Design review of an antibody Fv against mosGCTL-7

The target was the C-type lectin mosGCTL-7 from Aedes aegypti.

Target sequence: KKFFIPNLKANWHKAHEFCISLDMNMVSVESPKDHDELVQFVRKTDKFSNATRFWLGASDLAEEGVYTWVSSSRLMTFTNWAENEPSSTEAENCVEMIHNTYVNRIWTWNDIDCRGFKAYIVCEERQSIAQFR

Starting Fv, with VH and VL each numbered sequentially: VH: QVQLQQSGPRLVRPSQTLSLTCAISGDSIDSDEAYWSWIRQSPSRGLEWLGRTDGYSPGGNDYAVSVKSRITVNPDTSRNQFTLQLNSVTPEDTALYYCAREQKGIKTSGTFIAYWGQGTLVTVSS VL: QSALTQPASVSGSPGQSITISCTGTSSDVGYSNAVSWYQQHPDKAPKVLLYEVSKRPSGVSSRFSGSKSGNTASLTISGLQAEDQADYHCSSQASNGQQVFGGGTKLTVL

Structure prediction before any mutation:
Amino acid sequence: KKFFIPNLKANWHKAHEFCISLDMNMVSVESPKDHDELVQFVRKTDKFSNATRFWLGASDLAEEGVYTWVSSSRLMTFTNWAENEPSSTEAENCVEMIHNTYVNRIWTWNDIDCRGFKAYIVCEERQSIAQFR
Amino acid sequence: QVQLQQSGPRLVRPSQTLSLTCAISGDSIDSDEAYWSWIRQSPSRGLEWLGRTDGYSPGGNDYAVSVKSRITVNPDTSRNQFTLQLNSVTPEDTALYYCAREQKGIKTSGTFIAYWGQGTLVTVSS
Amino acid sequence: QSALTQPASVSGSPGQSITISCTGTSSDVGYSNAVSWYQQHPDKAPKVLLYEVSKRPSGVSSRFSGSKSGNTASLTISGLQAEDQADYHCSSQASNGQQVFGGGTKLTVL
Repeated sequence: KKFFIPNLKANWHKAHEFCISLDMNMVSVESPKDHDELVQFVRKTDKFSNATRFWLGASDLAEEGVYTWVSSSRLMTFTNWAENEPSSTEAENCVEMIHNTYVNRIWTWNDIDCRGFKAYIVCEERQSIAQFR
Repeated sequence: QVQLQQSGPRLVRPSQTLSLTCAISGDSIDSDEAYWSWIRQSPSRGLEWLGRTDGYSPGGNDYAVSVKSRITVNPDTSRNQFTLQLNSVTPEDTALYYCAREQKGIKTSGTFIAYWGQGTLVTVSS
Repeated sequence: QSALTQPASVSGSPGQSITISCTGTSSDVGYSNAVSWYQQHPDKAPKVLLYEVSKRPSGVSSRFSGSKSGNTASLTISGLQAEDQADYHCSSQASNGQQVFGGGTKLTVL
């Protein structure tokens, strides 16, 4: 699976729009294999540091507490939430992955405000497009 | 681990400029997840945040209103350090000065002081 | 005057729980969860105990906990120990971006 991380940060909505504009999807992490591939990719980029945060393509914007992957509309089943996450507030609907040794978050997930925060954009290559019926 | 090492004179005469340096090890001053700040402490005012730099952006500094007209915080990316300059000091500027690393929060756009330097007691007197 | 109000002193016996309050305004403590607590032993620099109201950085004991209601944040120390004797400072990032501190609280362990 191929990934792309542009040299800019954006809020979650703009990150989604950016990936779509390239005919790609915001990254989905639906298995330990997806997690490991993404982590290995990020470690090789100049965006990796002891304080790296980037968007995942998931939110509970449609229904509080029910997370779905925006590219497929599948329910989130595999998770890697940090301790005490998600925070379960209506203001924090979008999902990011954090590597930040200063706060002991090591490739774990956080729910956060979709508009007010900026993080790196991670786009993934589309696998196939199912025919809409 | 991140360490902050302070240096600079401990005695400054009134009306002169107080100048302190903070050298950073274990992190880069231009990290976009941190700010670099100066904080002072005195018996009469307690802890007082003076200002910060983001370490890389033009206009990336913020200063406390109480000292805004007299303070400059200068990042030096080539030496991985930052300085405090406080002009026109008076005896009221006598305090224990700390440099610090402000870490951006997880859930907020605010910060907390993750690391503190060892402190430098600066006395302003004739 | 400090921007945030803390009691000047509190005391407790080993094994007890104590709580230190930090009261600000809707422009600081009440504005956001950017509220933190610092422990300072004599002749030492402060050390962060909690950030974002209740979060502990790596290495901070679970005996330290935090909460916030309205314009008041609280630090609770459970299972009080002799080494907890120190000054405790609260801080908030205000709506104007300024960091503001409380006046500090001296904790005595009896």

All structures described here, and every gain, loss or lack of change, were computed rather than measured.

The first variant made the replacement VH K107E in CDR-H3 of the starting design, which served as the reference. The lysine had formed salt bridges with target E85, E92 and D111, and hydrogen bonds with target N110 and the backbone of D111. The variant was predicted to bind much more weakly and was dropped. It could not be placed on the target with confidence, so its contacts were unknown. A glutamate facing this acidic cluster probably exchanged attraction for repulsion.

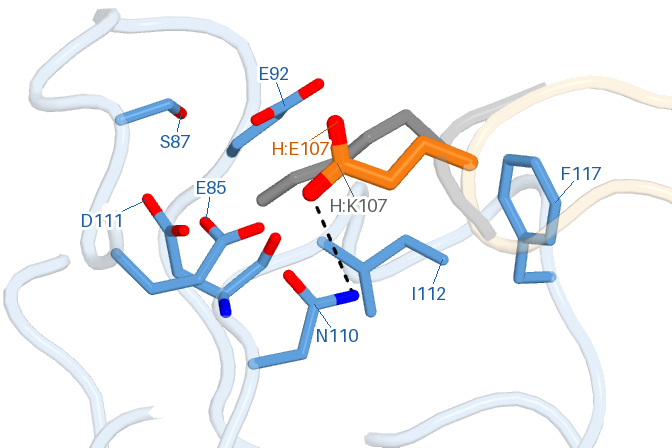
VH K107E beside target E85, E92, N110 and D111, with the old side chain in gray, the new one in orange and target residues in blue. Here and below, any dashes link polar atoms that lie close in one sampled model; some don't hold up in repeat predictions, and the text doesn't count them.

VH R101L replaced a CDR-H3 arginine that lay against target Y102. This was computed to be favorable, and the variant became the reference. The leucine kept the contact with Y102. Elsewhere, the backbone of VH G26 gained a hydrogen bond to target N50, while that of VH I106 lost one to target N110. Leucine may have covered the aromatic ring without the cost of partly burying a charge, although the shifted hydrogen bonds could also have contributed.

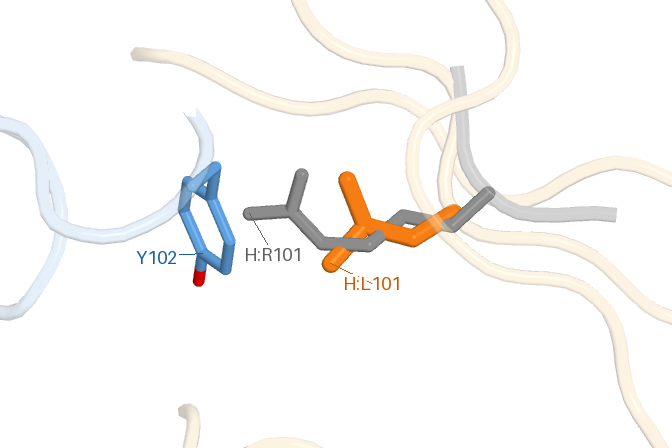
VH R101L with target Y102.

In CDR-L2, VL R56Y changed an arginine that had no lasting contact with the target. The variant was predicted to bind more tightly, so the tyrosine was carried forward alongside VH L101. It only grazed target V103, and a salt bridge between VH E33 and target R53 was lost. These contacts did not explain the gain.

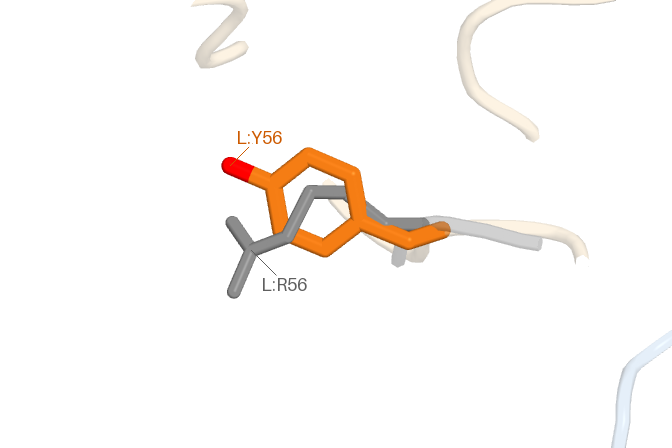
VL R56Y, with no target residue near enough to be drawn.

VH Q103 in CDR-H3 rested against target Y102, and the next variant carried Q103D. The replacement was computed to be strongly unfavorable and was not kept. The aspartate still met Y102 and added a hydrogen bond to target N100, and VH E33 regained its salt bridge with target R53. However, VL K55 came close to target R105, another positive charge. That repulsion, or the cost of stripping water from a carboxylate beside the ring, may have outweighed the new bonds.

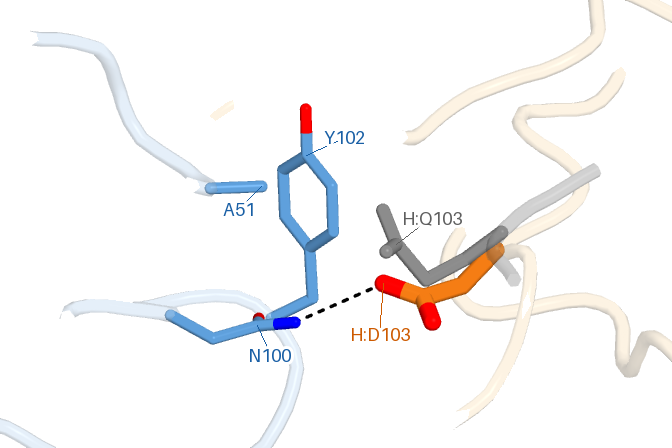
VH Q103D with target A51, N100 and Y102.

VH Q103Y exchanged the same glutamine, next to target Y102, for an aromatic residue. Predicted binding was about the same, and the reference stood. The tyrosine contacted target A51 as well as Y102, and VH D32 gained a backbone hydrogen bond to target K9 and a contact with target Y120. In exchange, VH V2, D27 and L101 lost their contacts with Y102, and VH K104 approached the like-charged target K9. The larger neutral side chain seemed to redistribute contacts without net benefit.

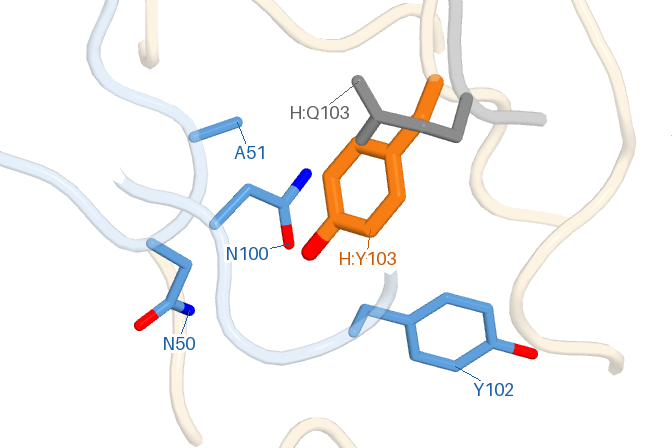
VH Q103Y with target N50, A51, N100 and Y102.

VH A114D altered another CDR-H3 residue that sat against target Y102. Much weaker binding was predicted, and the alanine stayed. The aspartate made only marginal contact with the ring, and VL S58 no longer met target N104. A likely reason was that a charged group, which needs water or polar partners, made a poor substitute for a small nonpolar contact.

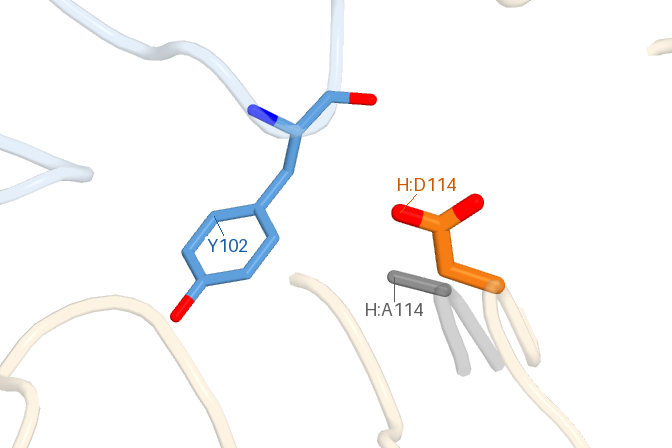
VH A114D with target Y102.

In CDR-H1, VH D27L replaced an aspartate that touched target N50 and hydrogen-bonded to target Y102. This was computed to be highly unfavorable and was discarded. The leucine scarcely reached Y102. Also lost were the VH G26 backbone bond to N50, the VH L101 contact with Y102 and the VL S58 contact with target N104. The aspartate's hydrogen bond, which a leucine side chain cannot make, probably helped hold the neighboring contacts in place.

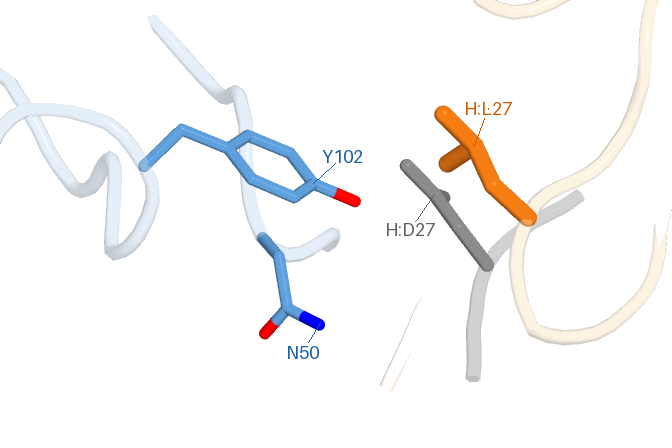
VH D27L with target N50 and Y102.

VH S109P put proline at a CDR-H3 position where serine brushed target F117. The computed effect was neutral, leaving the reference unchanged. Proline made the same faint contact, which suggested that the loop tolerated a more constrained backbone here but gained nothing from it.

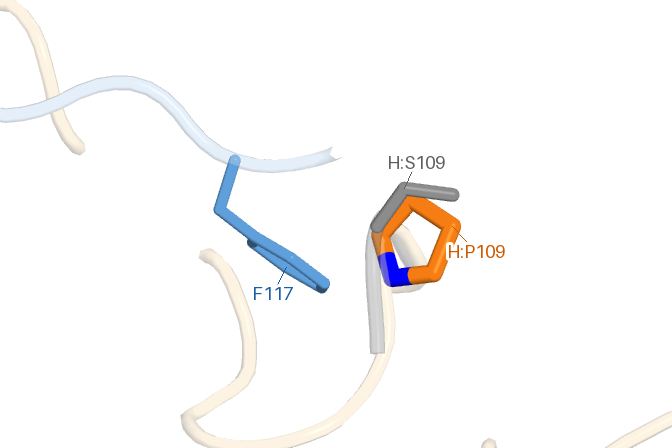
VH S109P with target F117.

VH A34S added a hydroxyl to a CDR-H1 alanine that had no persistent target contact. Tighter binding was predicted, and this variant became the reference, retaining VH L101 and VL Y56. The serine came just within reach of target Y102, with no other contact changes. Its hydroxyl may have steadied the loop, but so slight a contact did not establish a cause.

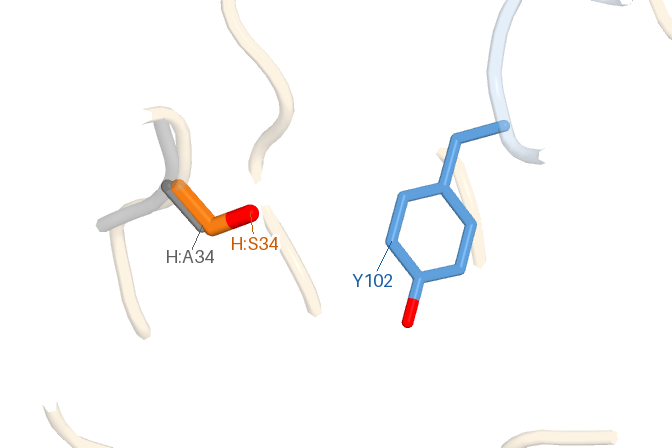
VH A34S with target Y102.

VH T108L replaced a CDR-H3 threonine that lightly touched target F117. The variant was predicted to bind more weakly and was set aside. Leucine settled against target I112 and F117, and VH D27 gained packing against target Y102, but VH D32 lost a hydrogen bond to target Y120. The added hydrophobic contact did not pay off, possibly because the polar, beta-branched threonine better supported the loop next to VH K107.

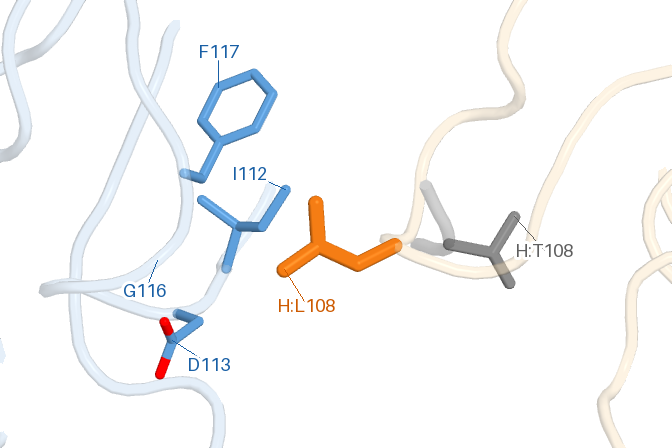
VH T108L with target I112, D113, G116 and F117.

VH S31 in CDR-H1 made only glancing contact with target A51. The replacement S31R was computed to make little difference and was not adopted. The arginine reached target S49, while the VH D32 bond to target Y120 disappeared, as did the contacts of VH E33 with target A51 and VH Y115 with target Y102. The new contact may have offset those losses, or they may have mattered little.

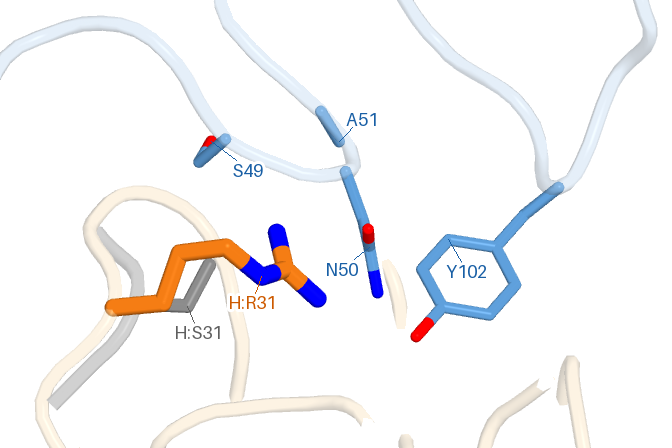
VH S31R with target S49, N50, A51 and Y102.

VH S31N put a neutral amide in place of the same serine near target A51. Predicted binding again stayed level, so serine remained. The asparagine skimmed target A51 and Y102, and hydrogen bonds were lost between VH D32 and target Y120 and between the VH G105 backbone and target R53. Both results at this position suggested a tolerant site at the rim of the interface.

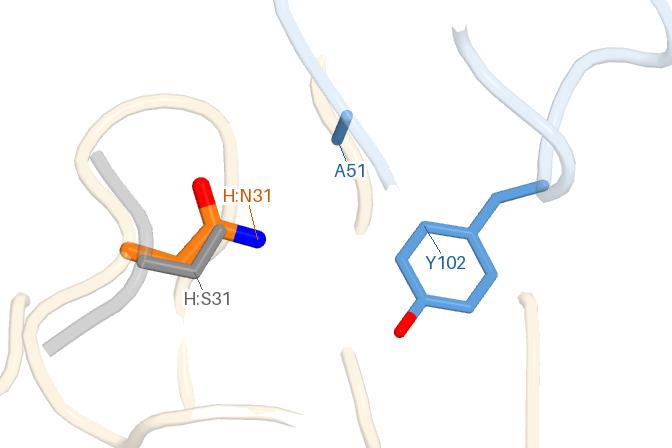
VH S31N with target A51 and Y102.

VH G26Y added a ring to the CDR-H1 glycine whose backbone hydrogen-bonded to target N50. The variant was predicted to bind about as well as the reference and was not carried forward. The backbone bond survived and VH D27 gained a hydrogen bond to N50, but the tyrosine side chain found no partner on the target.

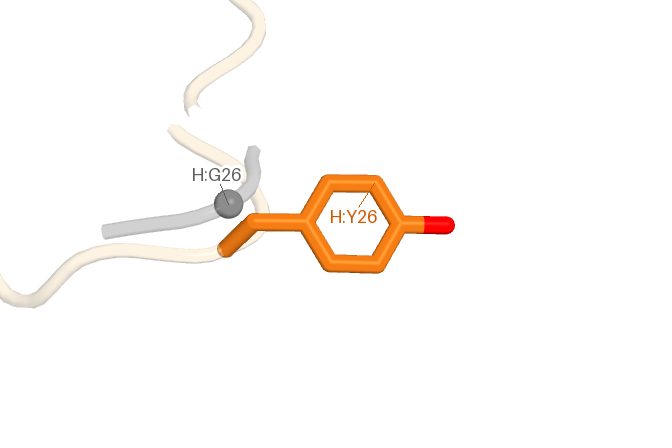
VH G26Y, with no target residue close enough to be shown.

VH G26K placed a positive charge at that same glycine, the backbone partner of target N50. This too was computed to be neutral, and glycine was retained. The backbone bond again persisted and VH D27 again bonded to N50, while VH Y115 lost contact with target Y102. The position appeared to act through its main chain, largely regardless of side chain.

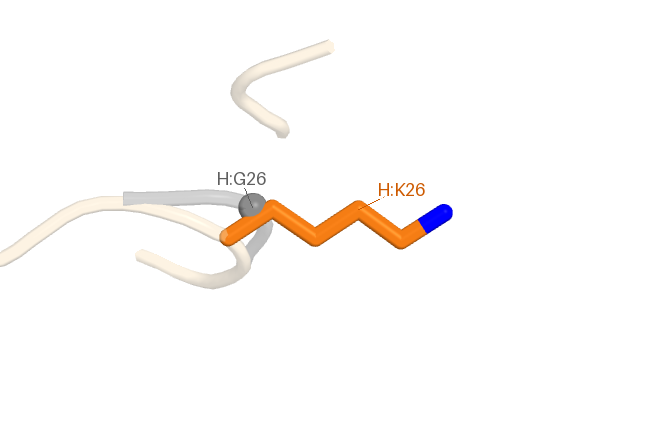
VH G26K, with no target residue within drawing range.

VH A114I enlarged the alanine lying against target Y102 while keeping it nonpolar. No appreciable change in binding was predicted, and the reference was kept. Isoleucine maintained the contact with Y102, although VL Y51 lost its hydrogen bond to the backbone of target V103 and VL S58 parted from target N104. Since VH A114D had also lost the N104 contact, its penalty more likely came from charge than from that loss or from added size.

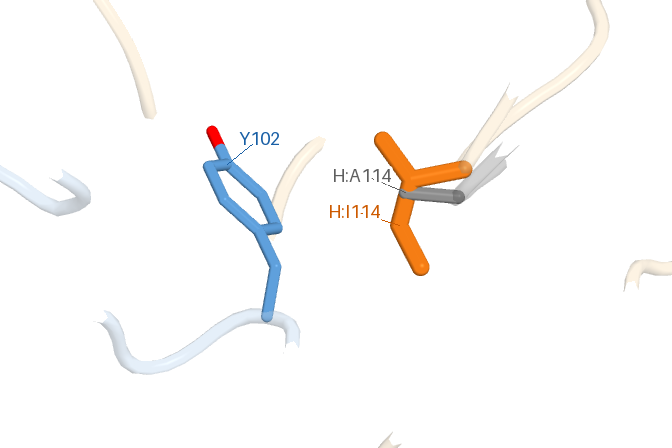
VH A114I with target Y102.

The best design overall combined VH R101L, VL R56Y and VH A34S. It was predicted to bind much more tightly than the starting Fv, and its interface was modelled with confidence.

Final sequence: VH: QVQLQQSGPRLVRPSQTLSLTCAISGDSIDSDESYWSWIRQSPSRGLEWLGRTDGYSPGGNDYAVSVKSRITVNPDTSRNQFTLQLNSVTPEDTALYYCALEQKGIKTSGTFIAYWGQGTLVTVSS VL: QSALTQPASVSGSPGQSITISCTGTSSDVGYSNAVSWYQQHPDKAPKVLLYEVSKYPSGVSSRFSGSKSGNTASLTISGLQAEDQADYHCSSQASNGQQVFGGGTKLTVL

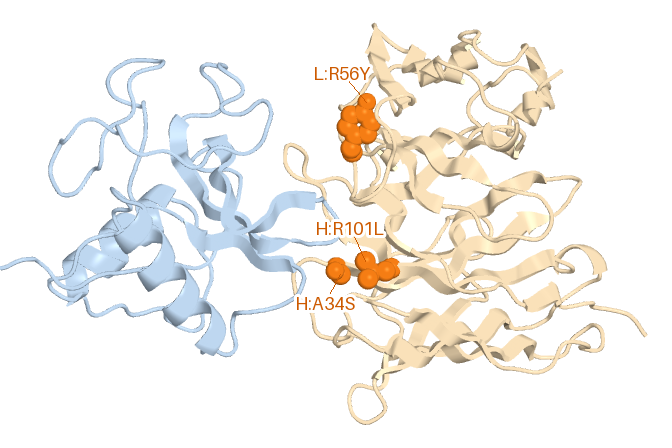
The whole final complex, with the target in pale blue, the binder in pale orange and side chains that differ from the start as orange spheres.

Taken together, the predictions favored a positive side chain at VH 107, where lysine met target E85, E92 and D111. They also favored uncharged packing around target Y102, supplied by VH V2, L101, Q103, A114 and Y115, together with a hydrogen-bonding partner at VH 27, where aspartate did far better than leucine. Serine at VH 34 and tyrosine at VL 56 were preferred, though neither made a substantial contact.

The rest of the modelled interface relied largely on positions that were never varied. The acidic VH D32 and E33 paired with target K9, and the backbones of VH G105 and I106 bonded to target R53. The hydrophobic or aromatic VH I106, VH F112 and VL Y51 gathered around target V103.

The predictions argued against glutamate at VH 107, aspartate at VH 103 or 114, and leucine at VH 27 or 108. The replacements tried at VH 26, 31 and 109 were tolerated without benefit, as were larger uncharged residues at VH 103 and 114. Matching charge and polarity to each patch of the target appeared to count for more than adding bulk or contacts.